# Design review: a helical minibinder against a cupin barrel protein

The starting design was a 92-residue minibinder directed at a Cupin 2 conserved barrel domain-containing protein from Chloroflexota. All structures and outcomes here were computed, and none was measured.

Target sequence: MDENLLEIRQYTGEGYRPLIDYADWRVAILRWEESLLPQNIGMMERHTQTDEVFVLLEGQATLILGGNSERVERIQVQDLAISTLYNVKQNTWHTILLSQDASILIVENRNTGEDNTEYFTLSREIKDEIISLGSGET

Starting design: NKEDKEKLRELFEEAEALIKESKDFVERVKSGEITDKEEIRKKAEELIERIEDLIKRIKEQANKAGEGHERRLKKVLRLLFFQVSFSLDLLQ

The predicted pose of the binder on its target:
Amino acid sequence: MDENLLEIRQYTGEGYRPLIDYADWRVAILRWEESLLPQNIGMMERHTQTDEVFVLLEGQATLILGGNSERVERIQVQDLAISTLYNVKQNTWHTILLSQDASILIVENRNTGEDNTEYFTLSREIKDEIISLGSGET
Amino acid sequence: NKEDKEKLRELFEEAEALIKESKDFVERVKSGEITDKEEIRKKAEELIERIEDLIKRIKEQANKAGEGHERRLKKVLRLLFFQVSFSLDLLQ
């Protein structure tokens, strides 16, 4: 296929991979990675100027939200339904749990990057809650 | 540019070494090889300071390097923040 007519992208590796960038938007795929195992999650991130849309394409996924204040003191949990759009609003602390076969479509502003991304180091109590979610103890 | 991307790669290598050092320290505390509370506190505080400084430098250099490093950047930051979280647990 001529790339000038149709750009075709796939990703079957691990982790986050941006695949299509155009003007102000980006489409990426997020897949399972060992650093996102429940027992390996030690922080949440937030984007201070951009939203981020998550769509579950395959497998199972759970968004974990930490509110939009300066600290993560409690979490809210959202299991993703397939082919459903979940727009994480700017300034919302978040991370995600993925099954090994999960594939997530991500749409976000192309300028989303480290100059507008913040990180919060999670307390032991929050880390324990996340581990419990991964074991199915919800 | 190419020089900025090479500097970022060097920082990732520095991060991998620091993560290994932090993991080794945590395992020695868990195993009972290191039991002195003041020694543990001093090392945990040192590791936190070094890791947080490295995170800052990585974020700054990632902005200069531009696109093309997103997967490794996210993985490295997750690993660094996990080690900070572990060291903070040791201080409690």

The binder lay against the target mainly through its third helix. At one end of the interface, binder Lys59 and Asn63, from helix 2, joined Leu73 around the target's Glu114. In the middle, binder Lys74 and Arg78 paired with target Glu45 and Glu33, while binder Leu77 and Phe81 rested on target Tyr119. At the other end, binder Ser85 and Asp89 met the target's Lys127.

Every substitution below was in the binder, and each mutant was built on the running best and compared with it.

## The contact face of helix 3

Leu73Asp replaced a leucine that lay against the target's loop residue Glu114. For this substitution, the model expected binding to fall. Asp73 put a negative charge beside that glutamate, so repulsion was a likely cause. Binder Glu70 also lost its packing against target Tyr16 and Pro18, and the leucine was kept.

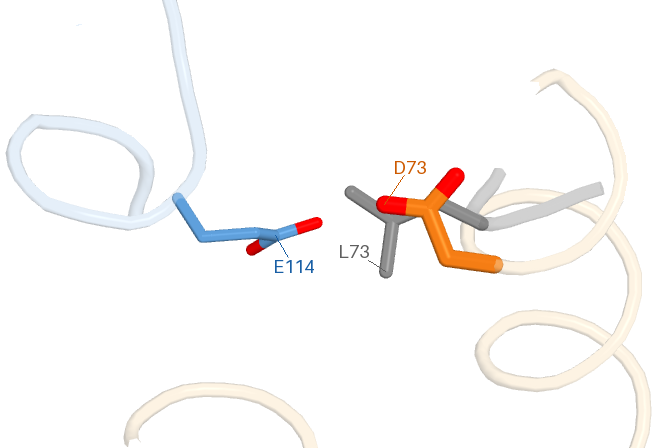
Leu73Asp beside target Glu114, with the old side chain in gray, the new one in orange and the target residue in blue. The close-ups each come from a single predicted structure, whose polar contacts are dashed; the text counts only contacts that most of the models share.

Phe82Trp + Asp89Thr changed a ring that rested on target Asn40 and an aspartate that lay against target Arg124 and paired with Lys127. If this pair went ahead, the running best was predicted to be by far the better binder. The mutant could not be placed reliably on the target. Extra bulk or the missing salt bridge might have been responsible, but the two could not be separated.

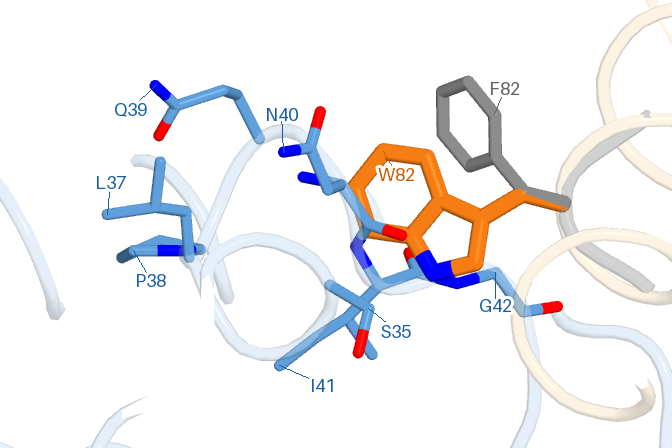
Phe82Trp laid onto the earlier design's pose, near target Gln39, Asn40, Ile41 and Gly42.

Leu77Ala + Arg78Leu altered the middle of the helix. The leucine had covered target Tyr119, and the arginine had formed a salt bridge with target Glu33, hydrogen-bonded to Ser35 and lain along Leu36 and Met43. As long as both substitutions were included, the binder was expected to fall far short of the running best. No dependable pose emerged, perhaps because hydrophobic cover and charge pairing were reduced together.

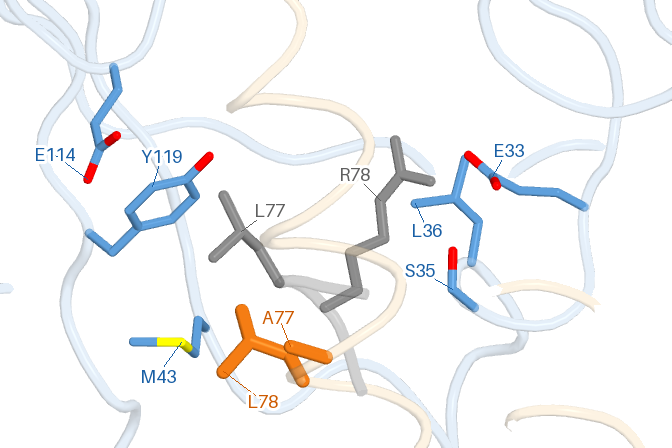
Leu77Ala + Arg78Leu with target Glu33, Ser35, Leu36, Met43 and Tyr119.

Ser85Asn + Leu88Phe enlarged two residues late in the helix. The serine had sat against target Gly42 and hydrogen-bonded to the target's Lys127 and Leu122 backbone, whereas the leucine had only grazed target Thr121. With this pair, predicted binding went down sharply. The model found no convincing placement, and crowding at either position was a possible reason.

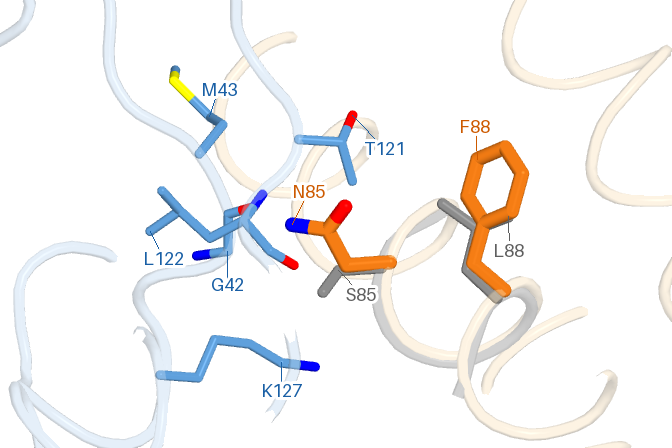
Ser85Asn + Leu88Phe overlaid on the earlier design's pose, with target Gly42, Thr121, Leu122 and Lys127.

Leu73Arg + Arg78Leu exchanged the leucine beside target Glu114 and the arginine that held target Glu33 and Ser35. For this exchange, the model expected binding to fall steeply, and it gave no trustworthy pose. Both mutants containing Arg78Leu had fared badly, which cast suspicion on that substitution without isolating it. The starting design remained the running best.

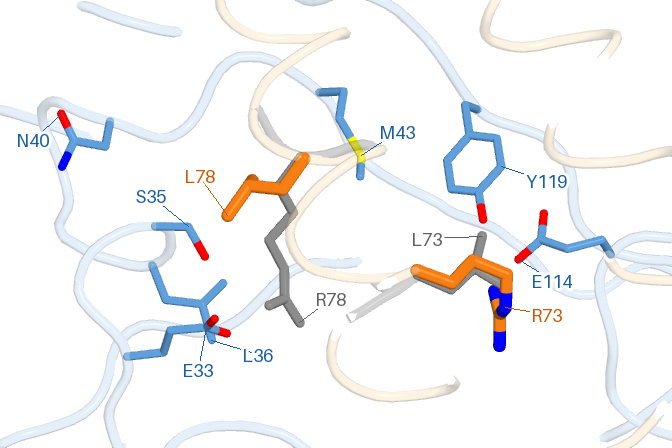
Leu73Arg + Arg78Leu set on the earlier design's pose, with target Glu33, Ser35 and Glu114.

## Around the target's Glu114, Glu45 and Glu33

Lys59Arg changed a helix 2 lysine that lay against target Glu114 and Tyr119 and hydrogen-bonded to the backbone of target Thr117. If it went ahead, the running best was predicted to be outperformed by a wide margin, and the substitution was carried forward.

Arg59 kept those contacts and added a salt bridge to target Glu114 and a hydrogen bond to its backbone. Arginine's broad guanidinium group can donate hydrogen bonds in several directions, which probably let it engage side chain and backbone together. The gain came even though binder Arg71 lost its bonds to target Glu14.

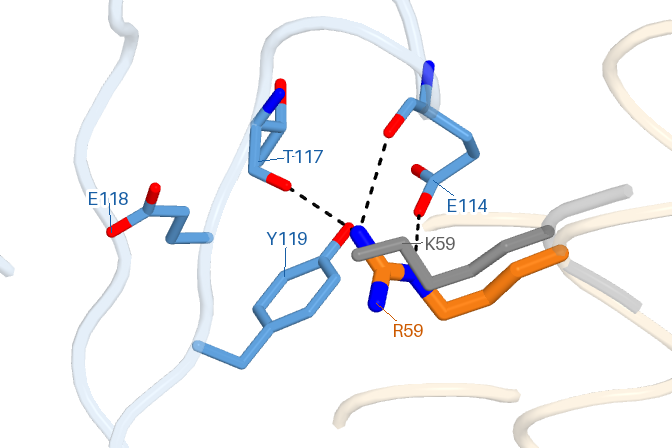
Lys59Arg among target Glu114, Thr117, Glu118 and Tyr119.

Lys74Ala shortened a helix 3 lysine that ran along target Tyr16 and paired with target Glu45. As long as it was included, the binder was expected to underperform the running best badly. Ala74 made no lasting contact, and the links from binder Asn63 to the target's Asp115 backbone and from binder Glu70 to target Arg26 disappeared too. Lysine, which was retained, seemed to suit this site by offering both a hydrocarbon stem to the ring and a charged tip to the acid.

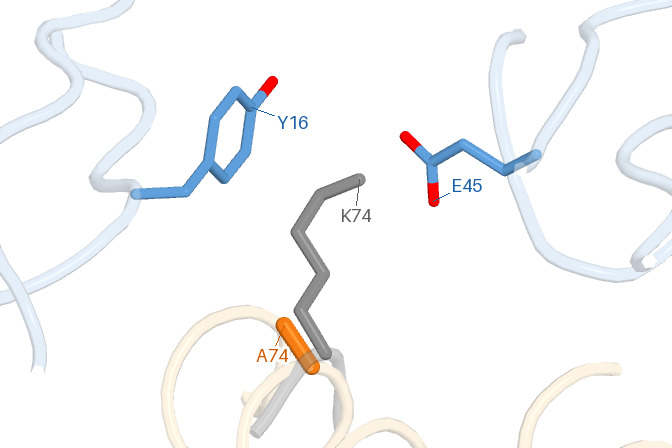
Lys74Ala facing target Tyr16 and Glu45.

Glu67Asn + Leu77Asp replaced a loop glutamate, paired with target Arg26 but close to target Asp21, and the leucine on target Tyr119. Here predicted binding went down a long way, leaving no credible pose. Burying a carboxylate against an aromatic ring would plausibly have been costly, although the loop substitution might also have contributed.

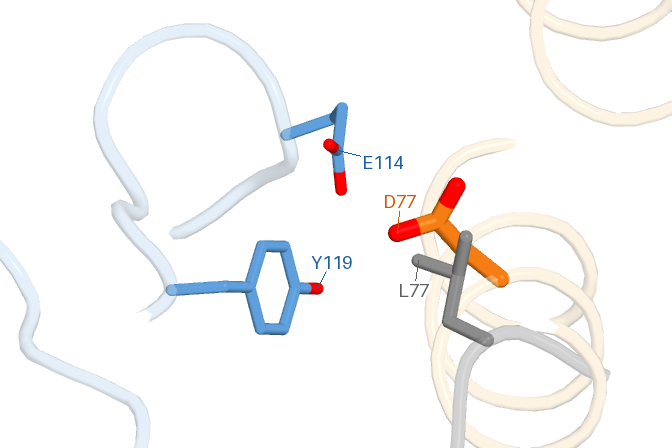
Leu77Asp near target Glu114 and Tyr119.

Arg78Tyr + Asp89Tyr put rings in place of the arginine paired with target Glu33 and the aspartate that now bridged target Arg124 and Lys127. For this mutant, the model expected a large fall in binding. Its position on the target was uncertain, but neutral, bulky tyrosines could not have reproduced the charge pairing at either site. Neither was adopted.

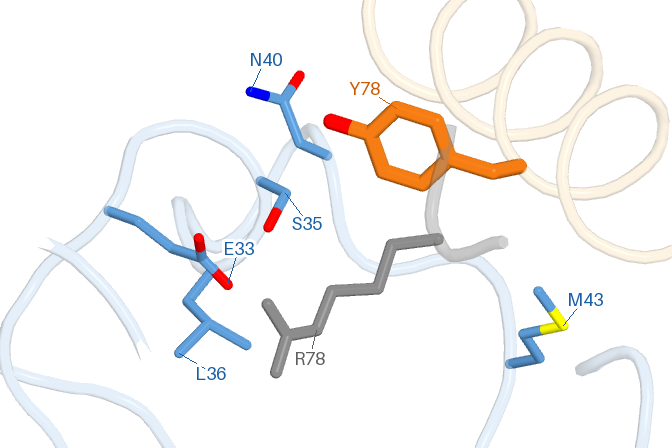
Arg78Tyr with target Glu33, Ser35, Leu36, Asn40 and Met43.

## Around the target's Thr121, Arg124 and Lys127

Arg71Ala + Asp89Gln changed both ends of helix 3. The arginine had only brushed target Tyr11, Glu14, Tyr16 and Glu33, while the aspartate had paired with target Arg124 and Lys127. If these substitutions went ahead, the running best was predicted to remain the better binder.

Ala71 just reached target Tyr16. Gln89 still lay against target Arg124 and hydrogen-bonded to Lys127, but the salt bridges were gone, as was the bond from binder Ser85 to the target's Leu122 backbone. The lost negative charge seemed the likelier cause.

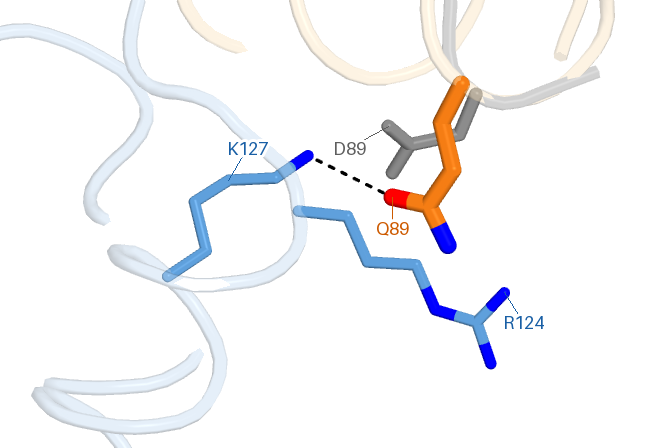
Asp89Gln beside target Arg124 and Lys127.

Glu67Asn + Asp89Gln neutralized the same aspartate together with the loop glutamate that paired with target Arg26. With both included, the binder was expected to trail far behind the running best. Gln89 behaved as before, binder Ser85 again lost its backbone partner, and Asn67 hardly reached target Asp21 or Arg26. The larger drop suggested that, in this background, Glu67Asn was less favorable than Arg71Ala, though neither was tested alone.

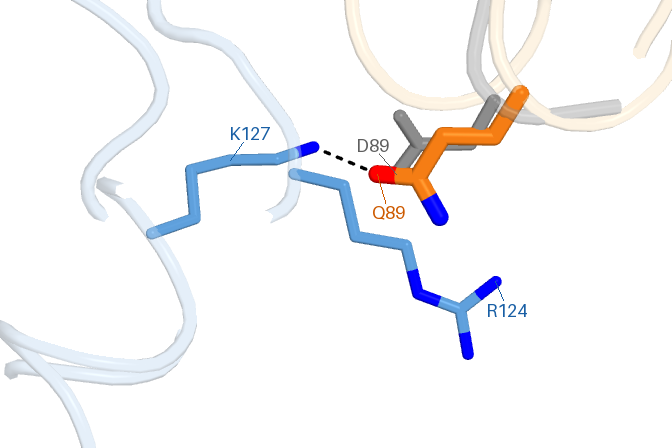
Asp89Gln in the mutant also carrying Glu67Asn, with target Arg124 and Lys127.

Ser85His changed only the serine that hydrogen-bonded to the target's Lys127 and Leu122 backbone. On this substitution, predicted binding went down heavily, and no reliable pose remained. The position probably had room for a small hydroxyl but not for an imidazole ring, a reading consistent with the earlier mutant containing Ser85Asn.

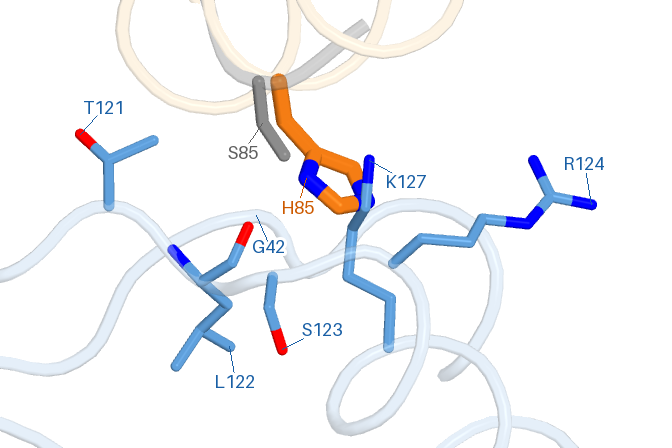
Ser85His laid onto the earlier design's pose, among target Gly42, Leu122, Arg124 and Lys127.

Arg59Lys + Asp89Met restored lysine where arginine had held target Glu114, Thr117 and Tyr119, and replaced the acid facing target Arg124 and Lys127. For this pair, the model expected binding to fall greatly, and it could not settle on a placement. The starting design had sat on the target with Lys59, so the methionine probably added to the cost of giving up the arginine.

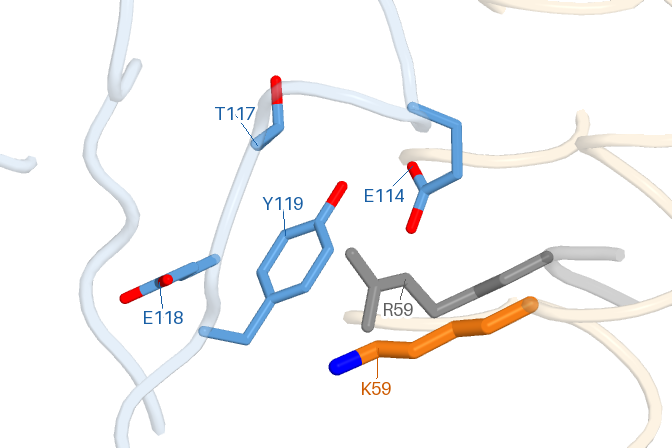
Arg59Lys with target Glu114, Thr117, Glu118 and Tyr119.

Lys20Glu + Val84Leu combined a helix 1 position lacking any steady target contact with a helix 3 valine that skimmed target Thr121. If the pair went ahead, the running best was predicted to be outperformed, and both substitutions were carried forward.

Glu20 stayed out of contact and Leu84 still only skimmed the threonine. Binder Leu88, however, now settled against it, while binder Glu70 lost its salt bridge to target Arg26. Better local packing was possible, but the contacts did not clearly explain the gain.

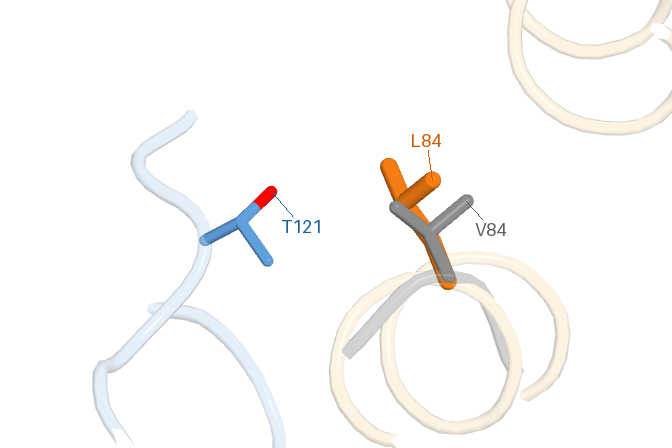
Val84Leu next to target Thr121.

Ser85Asn + Asp89Gln placed amides where the serine had met target Gly42 and Lys127 and the aspartate had held target Arg124 and Lys127. In this case, predicted binding went down steeply. There was no dependable pose to inspect, but the result agreed with the other mutants that had enlarged the serine or neutralized the aspartate.

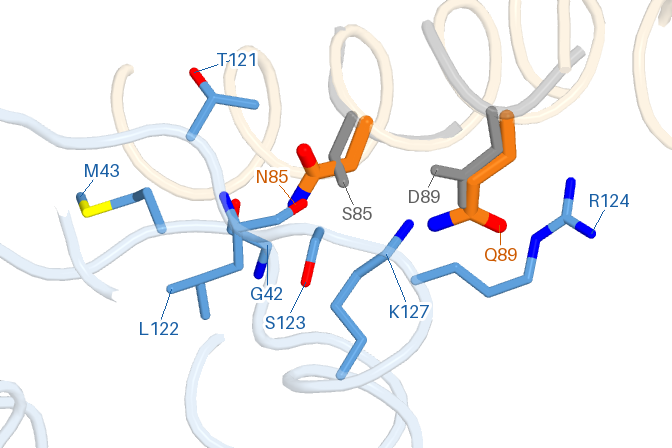
Ser85Asn + Asp89Gln overlaid on the earlier design's pose, with target Gly42, Leu122, Arg124 and Lys127.

## The rim of the interface and helix 1

Arg71Gly + Phe86Glu replaced two helix 3 residues: an arginine that by now paired with target Glu33, and a phenylalanine in glancing contact with target Lys127. As long as both were included, the binder was expected to outbind the running best, and this mutant took its place.

Gly71 only grazed target Tyr16, while Glu86 formed a salt bridge with target Lys127. Binder Phe82 gained packing against target Gln39 and Ile41, and binder Asn63 hydrogen-bonded to target Asp115, although binder Ser85 and Leu88 eased off target Gly42 and Thr121. Another acid at this basic patch was a plausible explanation, but neither substitution was isolated.

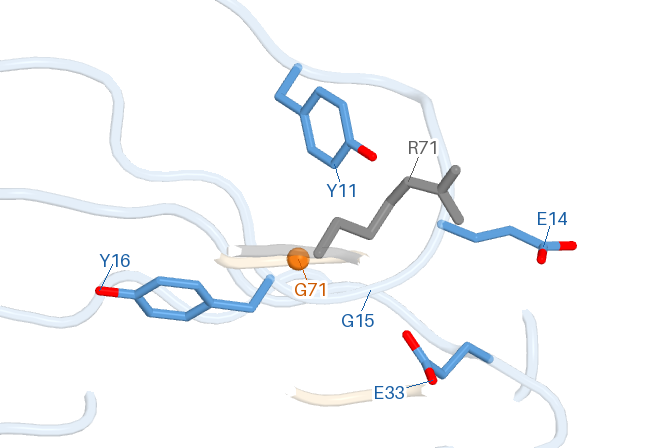
Arg71Gly with target Tyr11, Glu14, Tyr16 and Glu33.

Glu14Gln + Glu67Arg changed a binder helix 1 glutamate with no lasting target contact, and the loop glutamate, which remained near target Asp21 but no longer paired with target Arg26. For this mutant, the model expected binding to hold, and it was not carried forward. Gln14 made no steady contact. Arg67 paired with target Asp21 but sat close to target Arg26, so attraction and repulsion may have roughly cancelled.

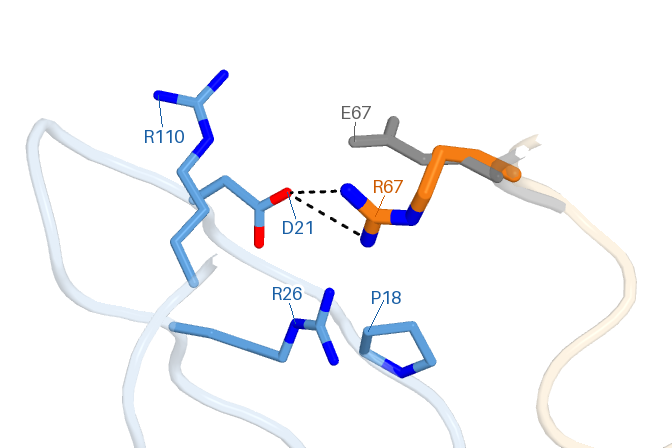
Glu67Arg among target Pro18, Asp21, Arg26 and Arg110.

Lys30Thr replaced a helix 1 lysine that had no persistent contact with the target. If it went ahead, the running best was predicted to be roughly matched, and the lysine stayed. Thr30 made no steady contact either, which probably explained why so little changed.

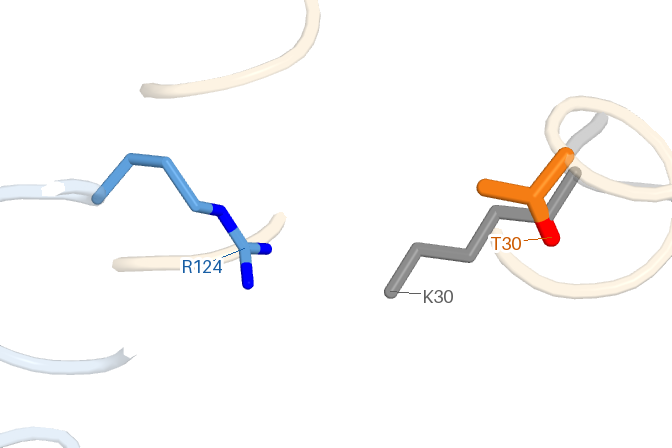
Lys30Thr shown with target Arg124.

## The whole interface

The best design overall carried Lys20Glu + Lys59Arg + Arg71Gly + Val84Leu + Phe86Glu. It was predicted to bind far better than the start, and its interface was modelled with confidence.

Final design: NKEDKEKLRELFEEAEALIEESKDFVERVKSGEITDKEEIRKKAEELIERIEDLIKRIREQANKAGEGHEGRLKKVLRLLFFQLSESLDLLQ

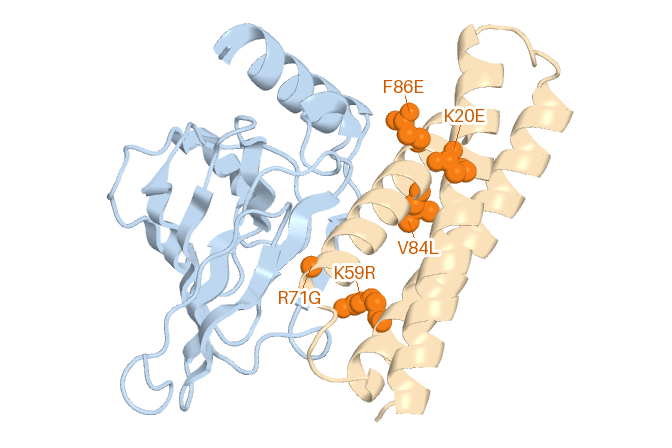
The final complex, with the target in pale blue, the binder in pale orange and the side chains that differ from the start as orange spheres.

The predictions favored positive side chains opposite the target's acids. The clearest cases were binder Arg59 against target Glu114 and the nearby backbone, and binder Lys74 across target Tyr16 to Glu45. Binder Arg78 at target Glu33 fitted the pattern, although it was changed only in pairs. Opposite the target's Arg124 and Lys127, the favored designs had acids, Asp89 and Glu86, beside a small, hydrogen-bonding Ser85.

Hydrophobic side chains filled the space between. Binder Leu73 lay against target Glu114, Leu77 and Phe81 against target Tyr119, Phe82 along the target's Gln39 to Gly42, and Leu84 by target Thr121. Binder Phe81 was never varied, while binder positions 14, 20, 30 and 71 accepted change in at least one mutant, as did 67 once its salt bridge had lapsed.

The predictions argued against an acid at binder position 73, a shortened side chain at 74 and a larger one at 85. On the less direct evidence of paired substitutions, they also disfavored giving up Leu77, Arg78 or the negative charge at 89.